Our target was 4-hydroxybenzoyl-CoA thioesterase, an enzyme from Gammaproteobacteria. Its site combined a small, largely nonpolar helical patch with the exposed edge of a β-sheet.

The target sequence was: MALPLLTQSVLPTWVDYNGHMNDAAYALLFSHGVEALMVHIGLDDHGRHAHGCTIYTLETHLCYLQQVLEGAQVRCEVVLLEADAKRLHVFFNLIDDREETVLATSEQMLMGIDTRTDRPAAFAQEIMARIERLPKAAHGNWPEQAGRRIGFRHRK

The starting design, a 63-residue minibinder, was: MTFEEFNKKKKKIIEDFKKKHDIKDEENREKLNELLGKLILEFLKSQPGVDKSIKRVYVYYPF

The binder's two helices covered the target's Trp14 and the stretch from Asn22 to Leu28, while its strand paired with the target's edge from Thr57 to Tyr64. Every structure was computed, and every binding outcome was inferred from those models without measurement. Each variant was built from the incumbent, the best design so far, and compared with it.

We began with Phe6Tyr, which was predicted to bind more tightly than the starting design. The phenylalanine in the binder's first helix had rested against the target's Asp23 and Ala24. Tyrosine kept those contacts, reached the target's Asn22 and hydrogen-bonded to Asp23. The added hydroxyl probably suited a spot where a nonpolar surface met a carboxylate. This variant became the incumbent.

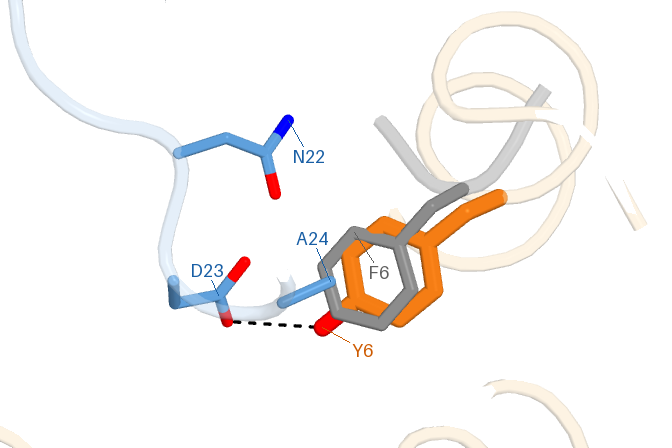
Phe6Tyr is shown beside the target's Asn22, Asp23 and Ala24, with the old side chain gray, the new one orange and target residues blue. The close-ups each come from a single predicted structure, whose polar contacts are dashed; the discussion ignores those that don't recur across predictions.

With Gln47Gly, Val50Leu and Asp51Trp in the binder's loop, predicted affinity for the target decreased. Leucine and tryptophan both contacted the target's Ser31, and Leu50 made a backbone hydrogen bond with its Thr57. However, glycine lost the target's Leu28, and Asp51's hydrogen bond to the Thr57 backbone disappeared. The added bulk apparently did not repay those losses.

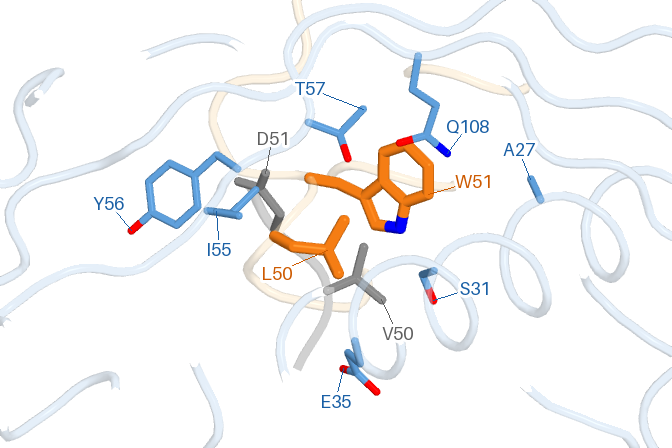
Asp51Trp and Val50Leu are shown near the target's Ser31, Tyr56 and Thr57.

For the variant combining Tyr58Glu and Tyr61Phe, modelled affinity declined. Glu58 preserved the strand's backbone pairing, but Phe61 lacked the hydroxyl that had bonded to the target's Asp23. The binder's Arg56 also lost its salt bridge to the target's Glu59 and lay near the like-charged Arg149. Either edit could have been responsible.

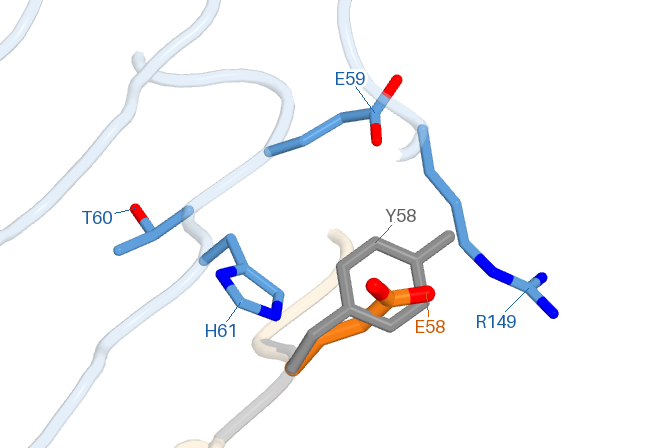
Tyr58Glu is shown with the target's Glu59, Thr60, His61 and Arg149.

On Asp51Ile, Lys55Gln and Tyr61Asn together, the computed call was worse. Gln55 kept the backbone bond to the target's Leu58, but Ile51 gave up contact with its Tyr56 and Thr57. Asn61 only grazed the target's Tyr64 and no longer bonded to Asp23, probably being too short to replace a tyrosine.

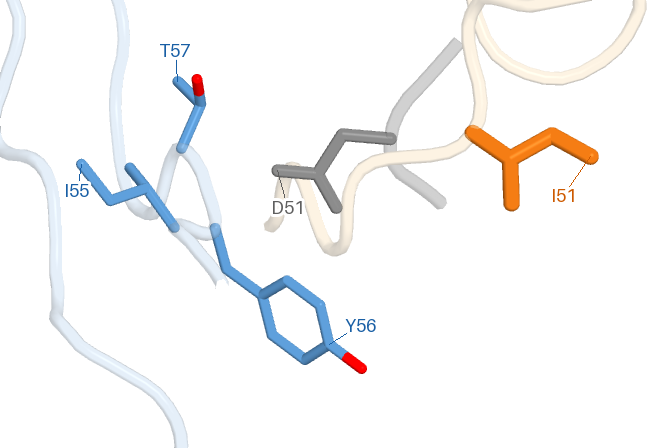
Asp51Ile is shown beside the target's Ile55, Tyr56 and Thr57.

Leu41Gln gave predicted binding that was probably indistinguishable from the incumbent's. Neither side chain at this position in the binder's second helix made lasting contact with the target, which plausibly explained the tolerance for a polar residue. The incumbent stayed.

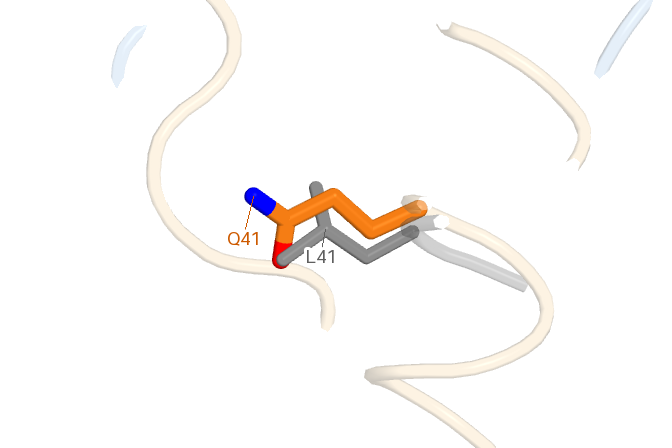
Leu41Gln is shown, with no target residue close enough to be drawn.

The variant carrying Asn7Asp, Gln47Ser and Val50Leu had decreased predicted affinity for the target. Asp7 preserved the hydrogen bond to the target's Asn22, but the short Ser47 lost its Leu28, and this time Leu50 found no stable partner. Shortening Gln47 had again accompanied a decline, though again alongside Val50Leu, so I could not separate their effects.

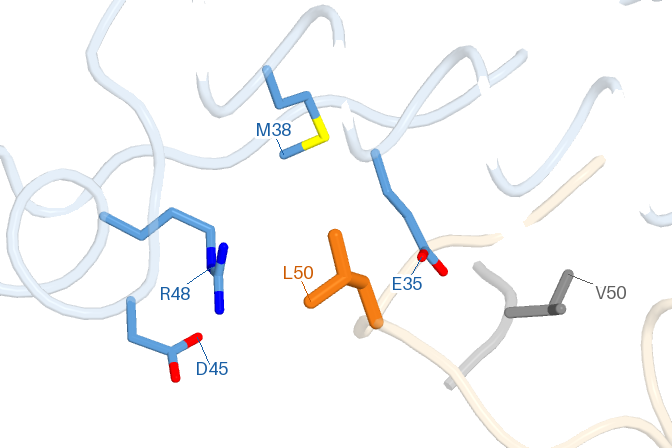
Val50Leu is shown near the target's Glu35, Met38, Asp45 and Arg48, with the old binder superimposed on the new pose.

For Tyr6His with Ile40Lys, computed affinity fell sharply. Histidine retained only the target's Ala24, surrendering Asn22 and the hydrogen bond to Asp23. Lys40, replacing an isoleucine that had only skimmed the surface, formed a salt bridge with Asp23 and a hydrogen bond with the target's Tyr64. Those attractive contacts may have been outweighed by losing the tyrosine, or by the cost of partly burying a charge.

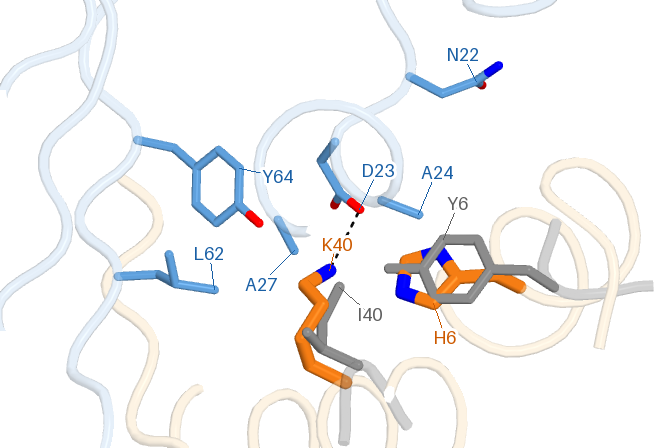
Ile40Lys and Tyr6His are shown around the target's Asp23, Ala24, Leu62 and Tyr64.

For Lys10Gln with Leu44Arg, the prediction came out worse. Glutamine reduced the salt bridge with the target's Asp23 to a neutral hydrogen bond. Arginine left the target's Ala27, where leucine had sat, and bonded to its Thr57. The variant thus traded away both a charge pair and a nonpolar contact, and either might have mattered.

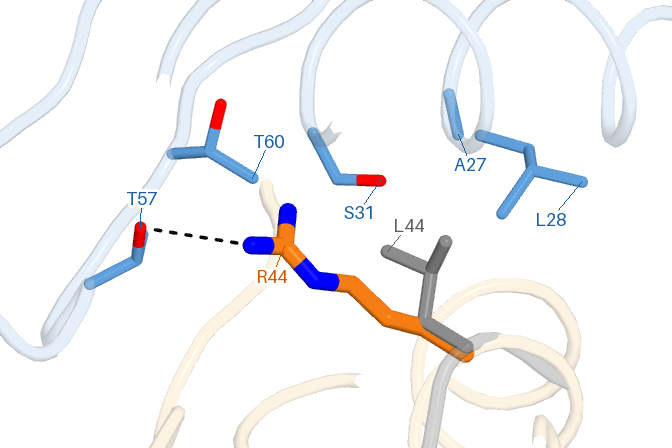
Leu44Arg is shown among the target's Ala27, Leu28, Ser31, Thr57 and Thr60.

Phe43Tyr with Val57Ile was predicted to bind more loosely than the incumbent. Tyr43 still lay against the target's Ala24, but its hydroxyl found no bonding partner on the target. Ile57 made fuller contact with the target's Leu62, while the neighbouring binder residue, Arg56, lost its backbone bond to the target's Leu58. The extra bulk may have disturbed the strand pairing.

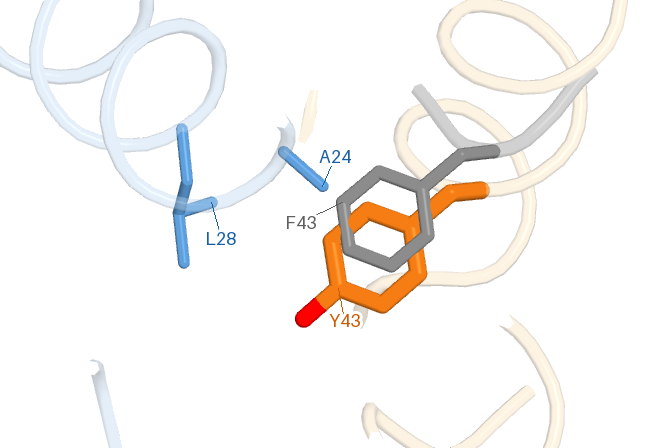
Phe43Tyr is shown beside the target's Ala24 and Leu28.

The Leu44Ala variant's predicted affinity for the target decreased steeply. Leucine had covered the target's Ala27, and alanine made no lasting contact at all. The binder's Phe3 and Phe43 picked up the target's Leu28, without rescuing the result. This lone edit suggested that the tiny Ala27 side chain needed a sizeable partner to fill the space above it.

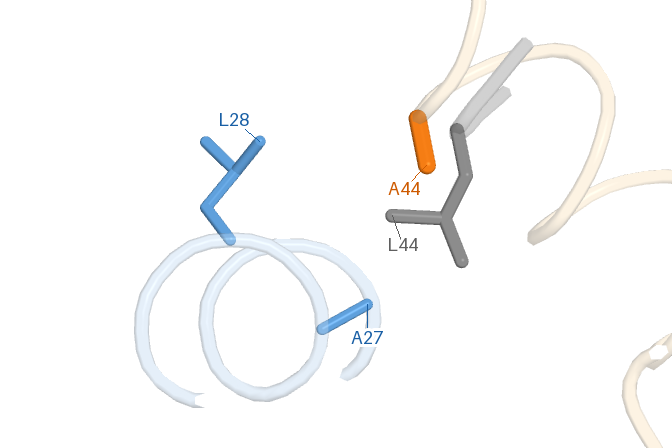
Leu44Ala is shown opposite the target's Ala27 and Leu28.

For Val50Gly, modelled affinity held about steady. The valine in the binder's loop had only brushed the target's Leu28 and Ser31, so removing it apparently cost little. The incumbent was unchanged.

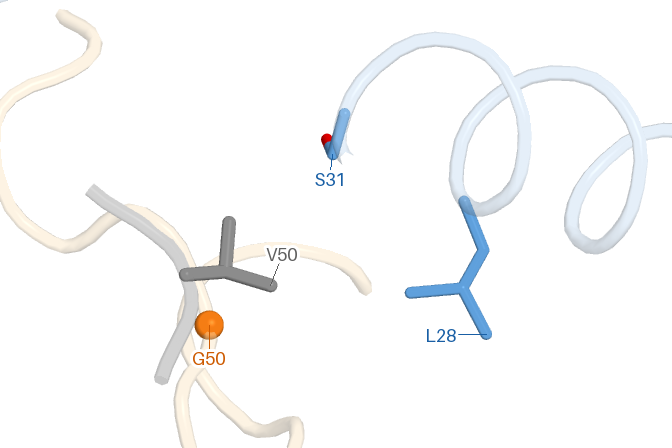
Val50Gly is shown near the target's Leu28 and Ser31.

On Leu44Ile with Lys55Ser, the computed verdict was worse. Isoleucine kept the target's Ala27 and added Leu28. Ser55 moved its backbone hydrogen bond from the target's Leu58 to Thr57, and the binder's Asp51 lost its own bond to the Thr57 backbone. Isoleucine's branched shape is less suited to a helix, but the contacts gave no clear explanation.

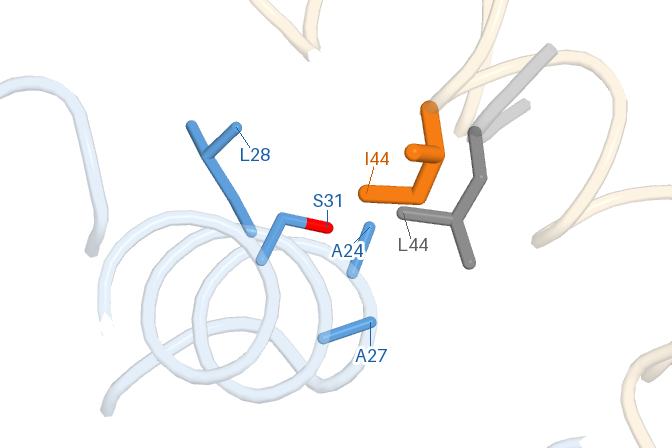
Leu44Ile is shown with the target's Ala24, Ala27, Leu28 and Ser31.

Lys38Pro, Leu41Gln and Val50Gly together were predicted to bind more tightly than the incumbent. None of the new residues made substantial contact with the target. Elsewhere, the binder's Leu44 gained the target's Leu28 and its Asp51 settled against Ser31 with a backbone hydrogen bond, while bonds to the target's Thr57 and Leu58 backbone were lost. Leu41Gln and Val50Gly had each been neutral alone, so the proline, or the combination, may have adjusted how the helix and loop sat. All three edits were carried forward.

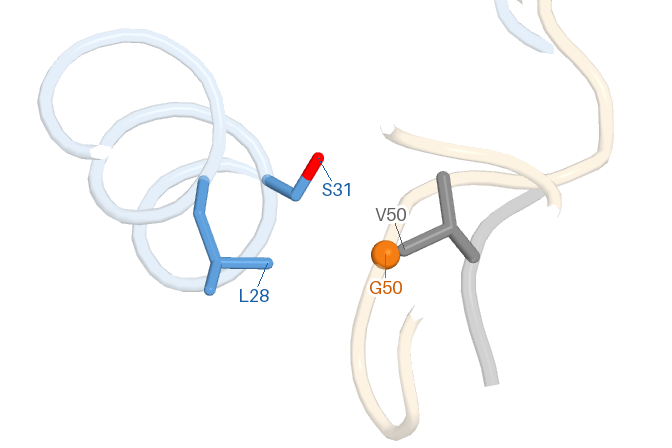
Val50Gly is shown with the target's Leu28 and Ser31.

With Glu26Lys and Glu34Lys in the binder's second helix, predicted affinity for the target increased. Position 26 stayed clear of the target. Glu34 had formed a salt bridge with the target's Arg149, whereas Lys34 lay against its Ile150, as lysine's long hydrocarbon stem allows. The binder's Tyr58 also moved from Arg149 to Ile150, and its Ile40 gained the target's Ala24. Better packing may have outweighed the lost charge pair, though neither edit was tested alone. This became the incumbent.

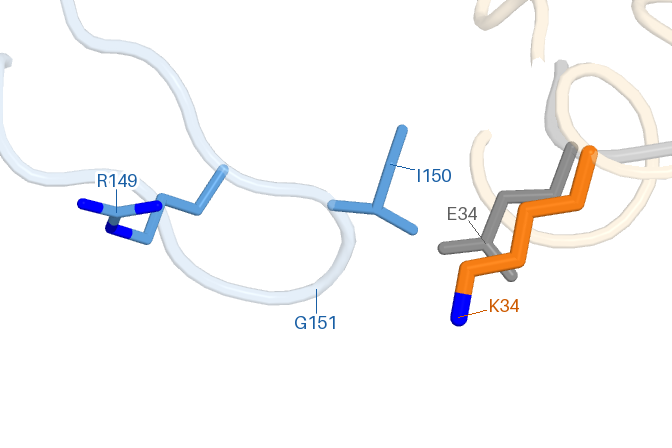
Glu34Lys is shown beside the target's Arg149, Ile150 and Gly151.

For the reversion Tyr6Phe, computed affinity declined. The ring still met the target's Asp23 and Ala24, but the hydrogen bond to Asp23 and the contact with Asn22 vanished. The binder's Ile40 and Tyr60 lost contacts too. Seeing the opening result in reverse strengthened the case for the hydroxyl.

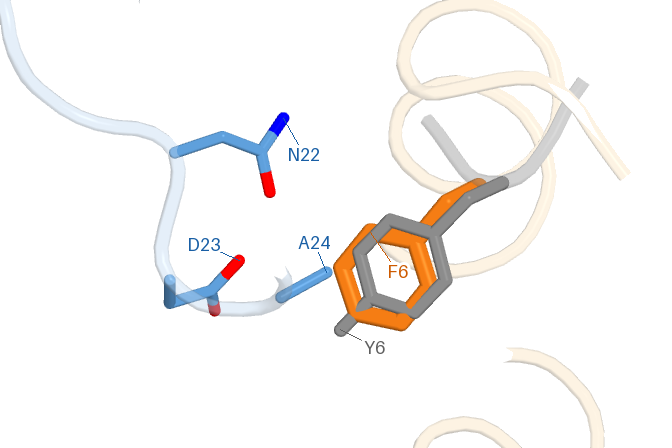
Tyr6Phe is shown with the target's Asn22, Asp23 and Ala24.

On Lys10Met, the predicted call was far worse. Lysine had formed a salt bridge with the target's Asp23, and with methionine the binder could no longer be placed reliably, leaving no new contacts to interpret. Methionine is similar in length but uncharged, which pointed to the charge as the important feature.

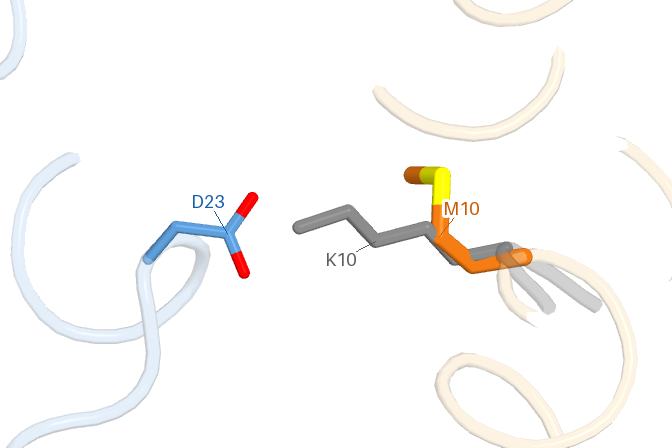
Lys10Met is shown near the target's Asp23, with the variant overlaid on the earlier design's pose.

Leu44Pro, Gln47Asn and Val57Ile together were predicted to bind far more loosely than the incumbent, and no dependable arrangement of the complex emerged. Leu44 had covered the target's Ala27 and Leu28, Gln47 had met Leu28, and Val57 had only grazed its Thr60 and Leu62. Proline removed the leucine and could have distorted the helix, making it a plausible but unproven cause.

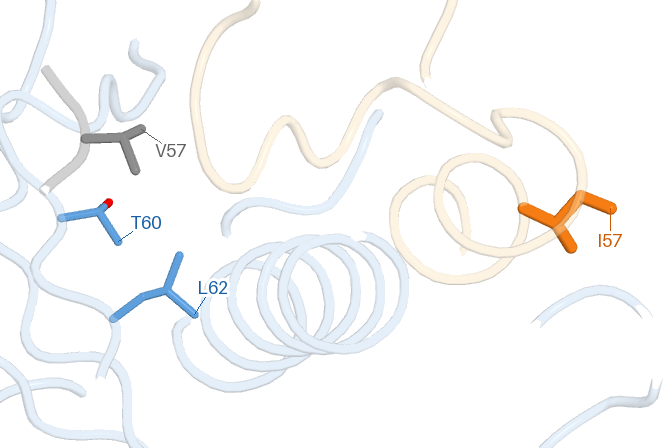
Val57Ile is shown near the target's Thr60 and Leu62, with the variant overlaid on the earlier design's pose.

The Lys10Ile variant's predicted affinity for the target decreased drastically, and its position on the target was again uncertain. Isoleucine, like methionine, offered nothing to the carboxylate of the target's Asp23. Glutamine had kept a hydrogen bond there in a variant with a milder decline, consistent with a preference for a polar and ideally positive partner.

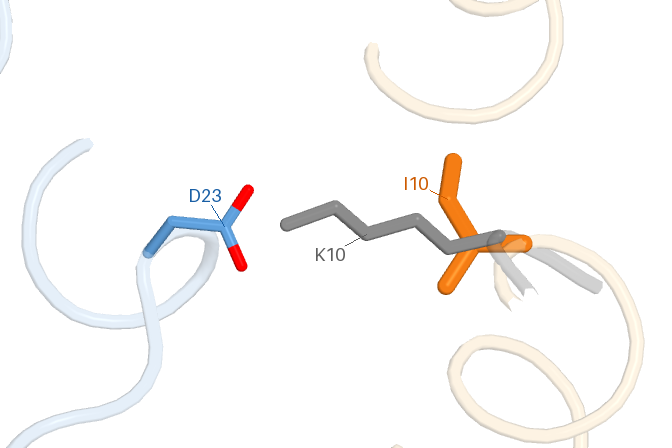
Lys10Ile is shown near the target's Asp23, with the variant overlaid on the earlier design's pose.

For Phe3Lys with Asp51Asn, modelled affinity dropped sharply. Phenylalanine had nestled among the target's Trp14, Asn22, Ala24 and Ala25, whereas lysine offered only a hydrogen bond to its Thr13 backbone. Asn51 kept the aspartate's contacts with the target's Ser31 and Thr57. Losing the aromatic ring was therefore the likelier cause, although the edits were not separated.

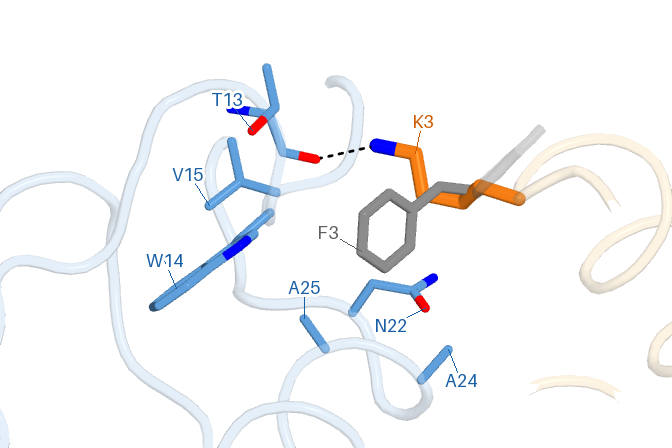
Phe3Lys is shown among the target's Thr13, Trp14, Asn22, Ala24 and Ala25.

The best design overall carried Phe6Tyr, Glu26Lys, Glu34Lys, Lys38Pro, Leu41Gln and Val50Gly. It was predicted to bind far better than the start, with a confidently modelled interface.

Its sequence was: MTFEEYNKKKKKIIEDFKKKHDIKDKENREKLNKLLGPLIQEFLKSQPGGDKSIKRVYVYYPF

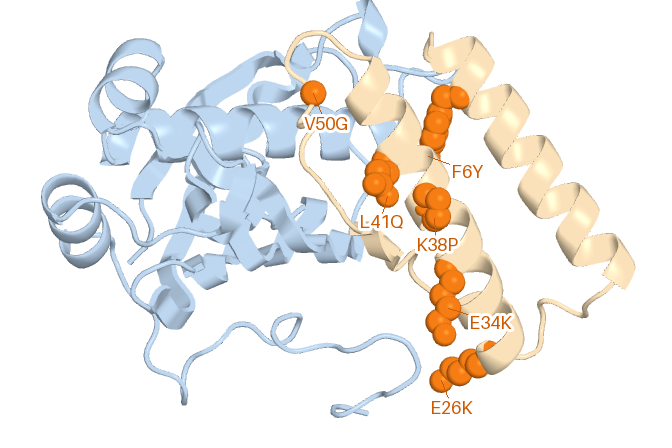
The final complex is shown with the target pale blue, the binder pale orange and the side chains that differ from the start as orange spheres.

So what did this target want? The predictions favored surrounding its Asp23 with complementary partners: a positive lysine at binder position 10 and a tyrosine hydroxyl at 6, with another at 61 supported only by combined edits. Over the helical patch, they favored leucine at 44 against the target's Ala27 and Leu28 and, less directly, phenylalanine at 3 beside its Trp14 and glutamine at 47 reaching Leu28.

Along the sheet edge, the favored designs paired binder residues 56, 58 and 60 with the target's backbone, with Arg56 meeting the target's Glu59 and, in the best design, Tyr58, Tyr60 and Lys34 meeting its Ile150. Binder positions 41 and 50 tolerated glutamine and glycine, and Pro38 and Lys26 arrived only within favorable combinations. The predictions argued against a nonpolar residue at 10, shrinking Leu44, removing Tyr6's hydroxyl, and giving up established nonpolar packing in exchange for a new polar contact.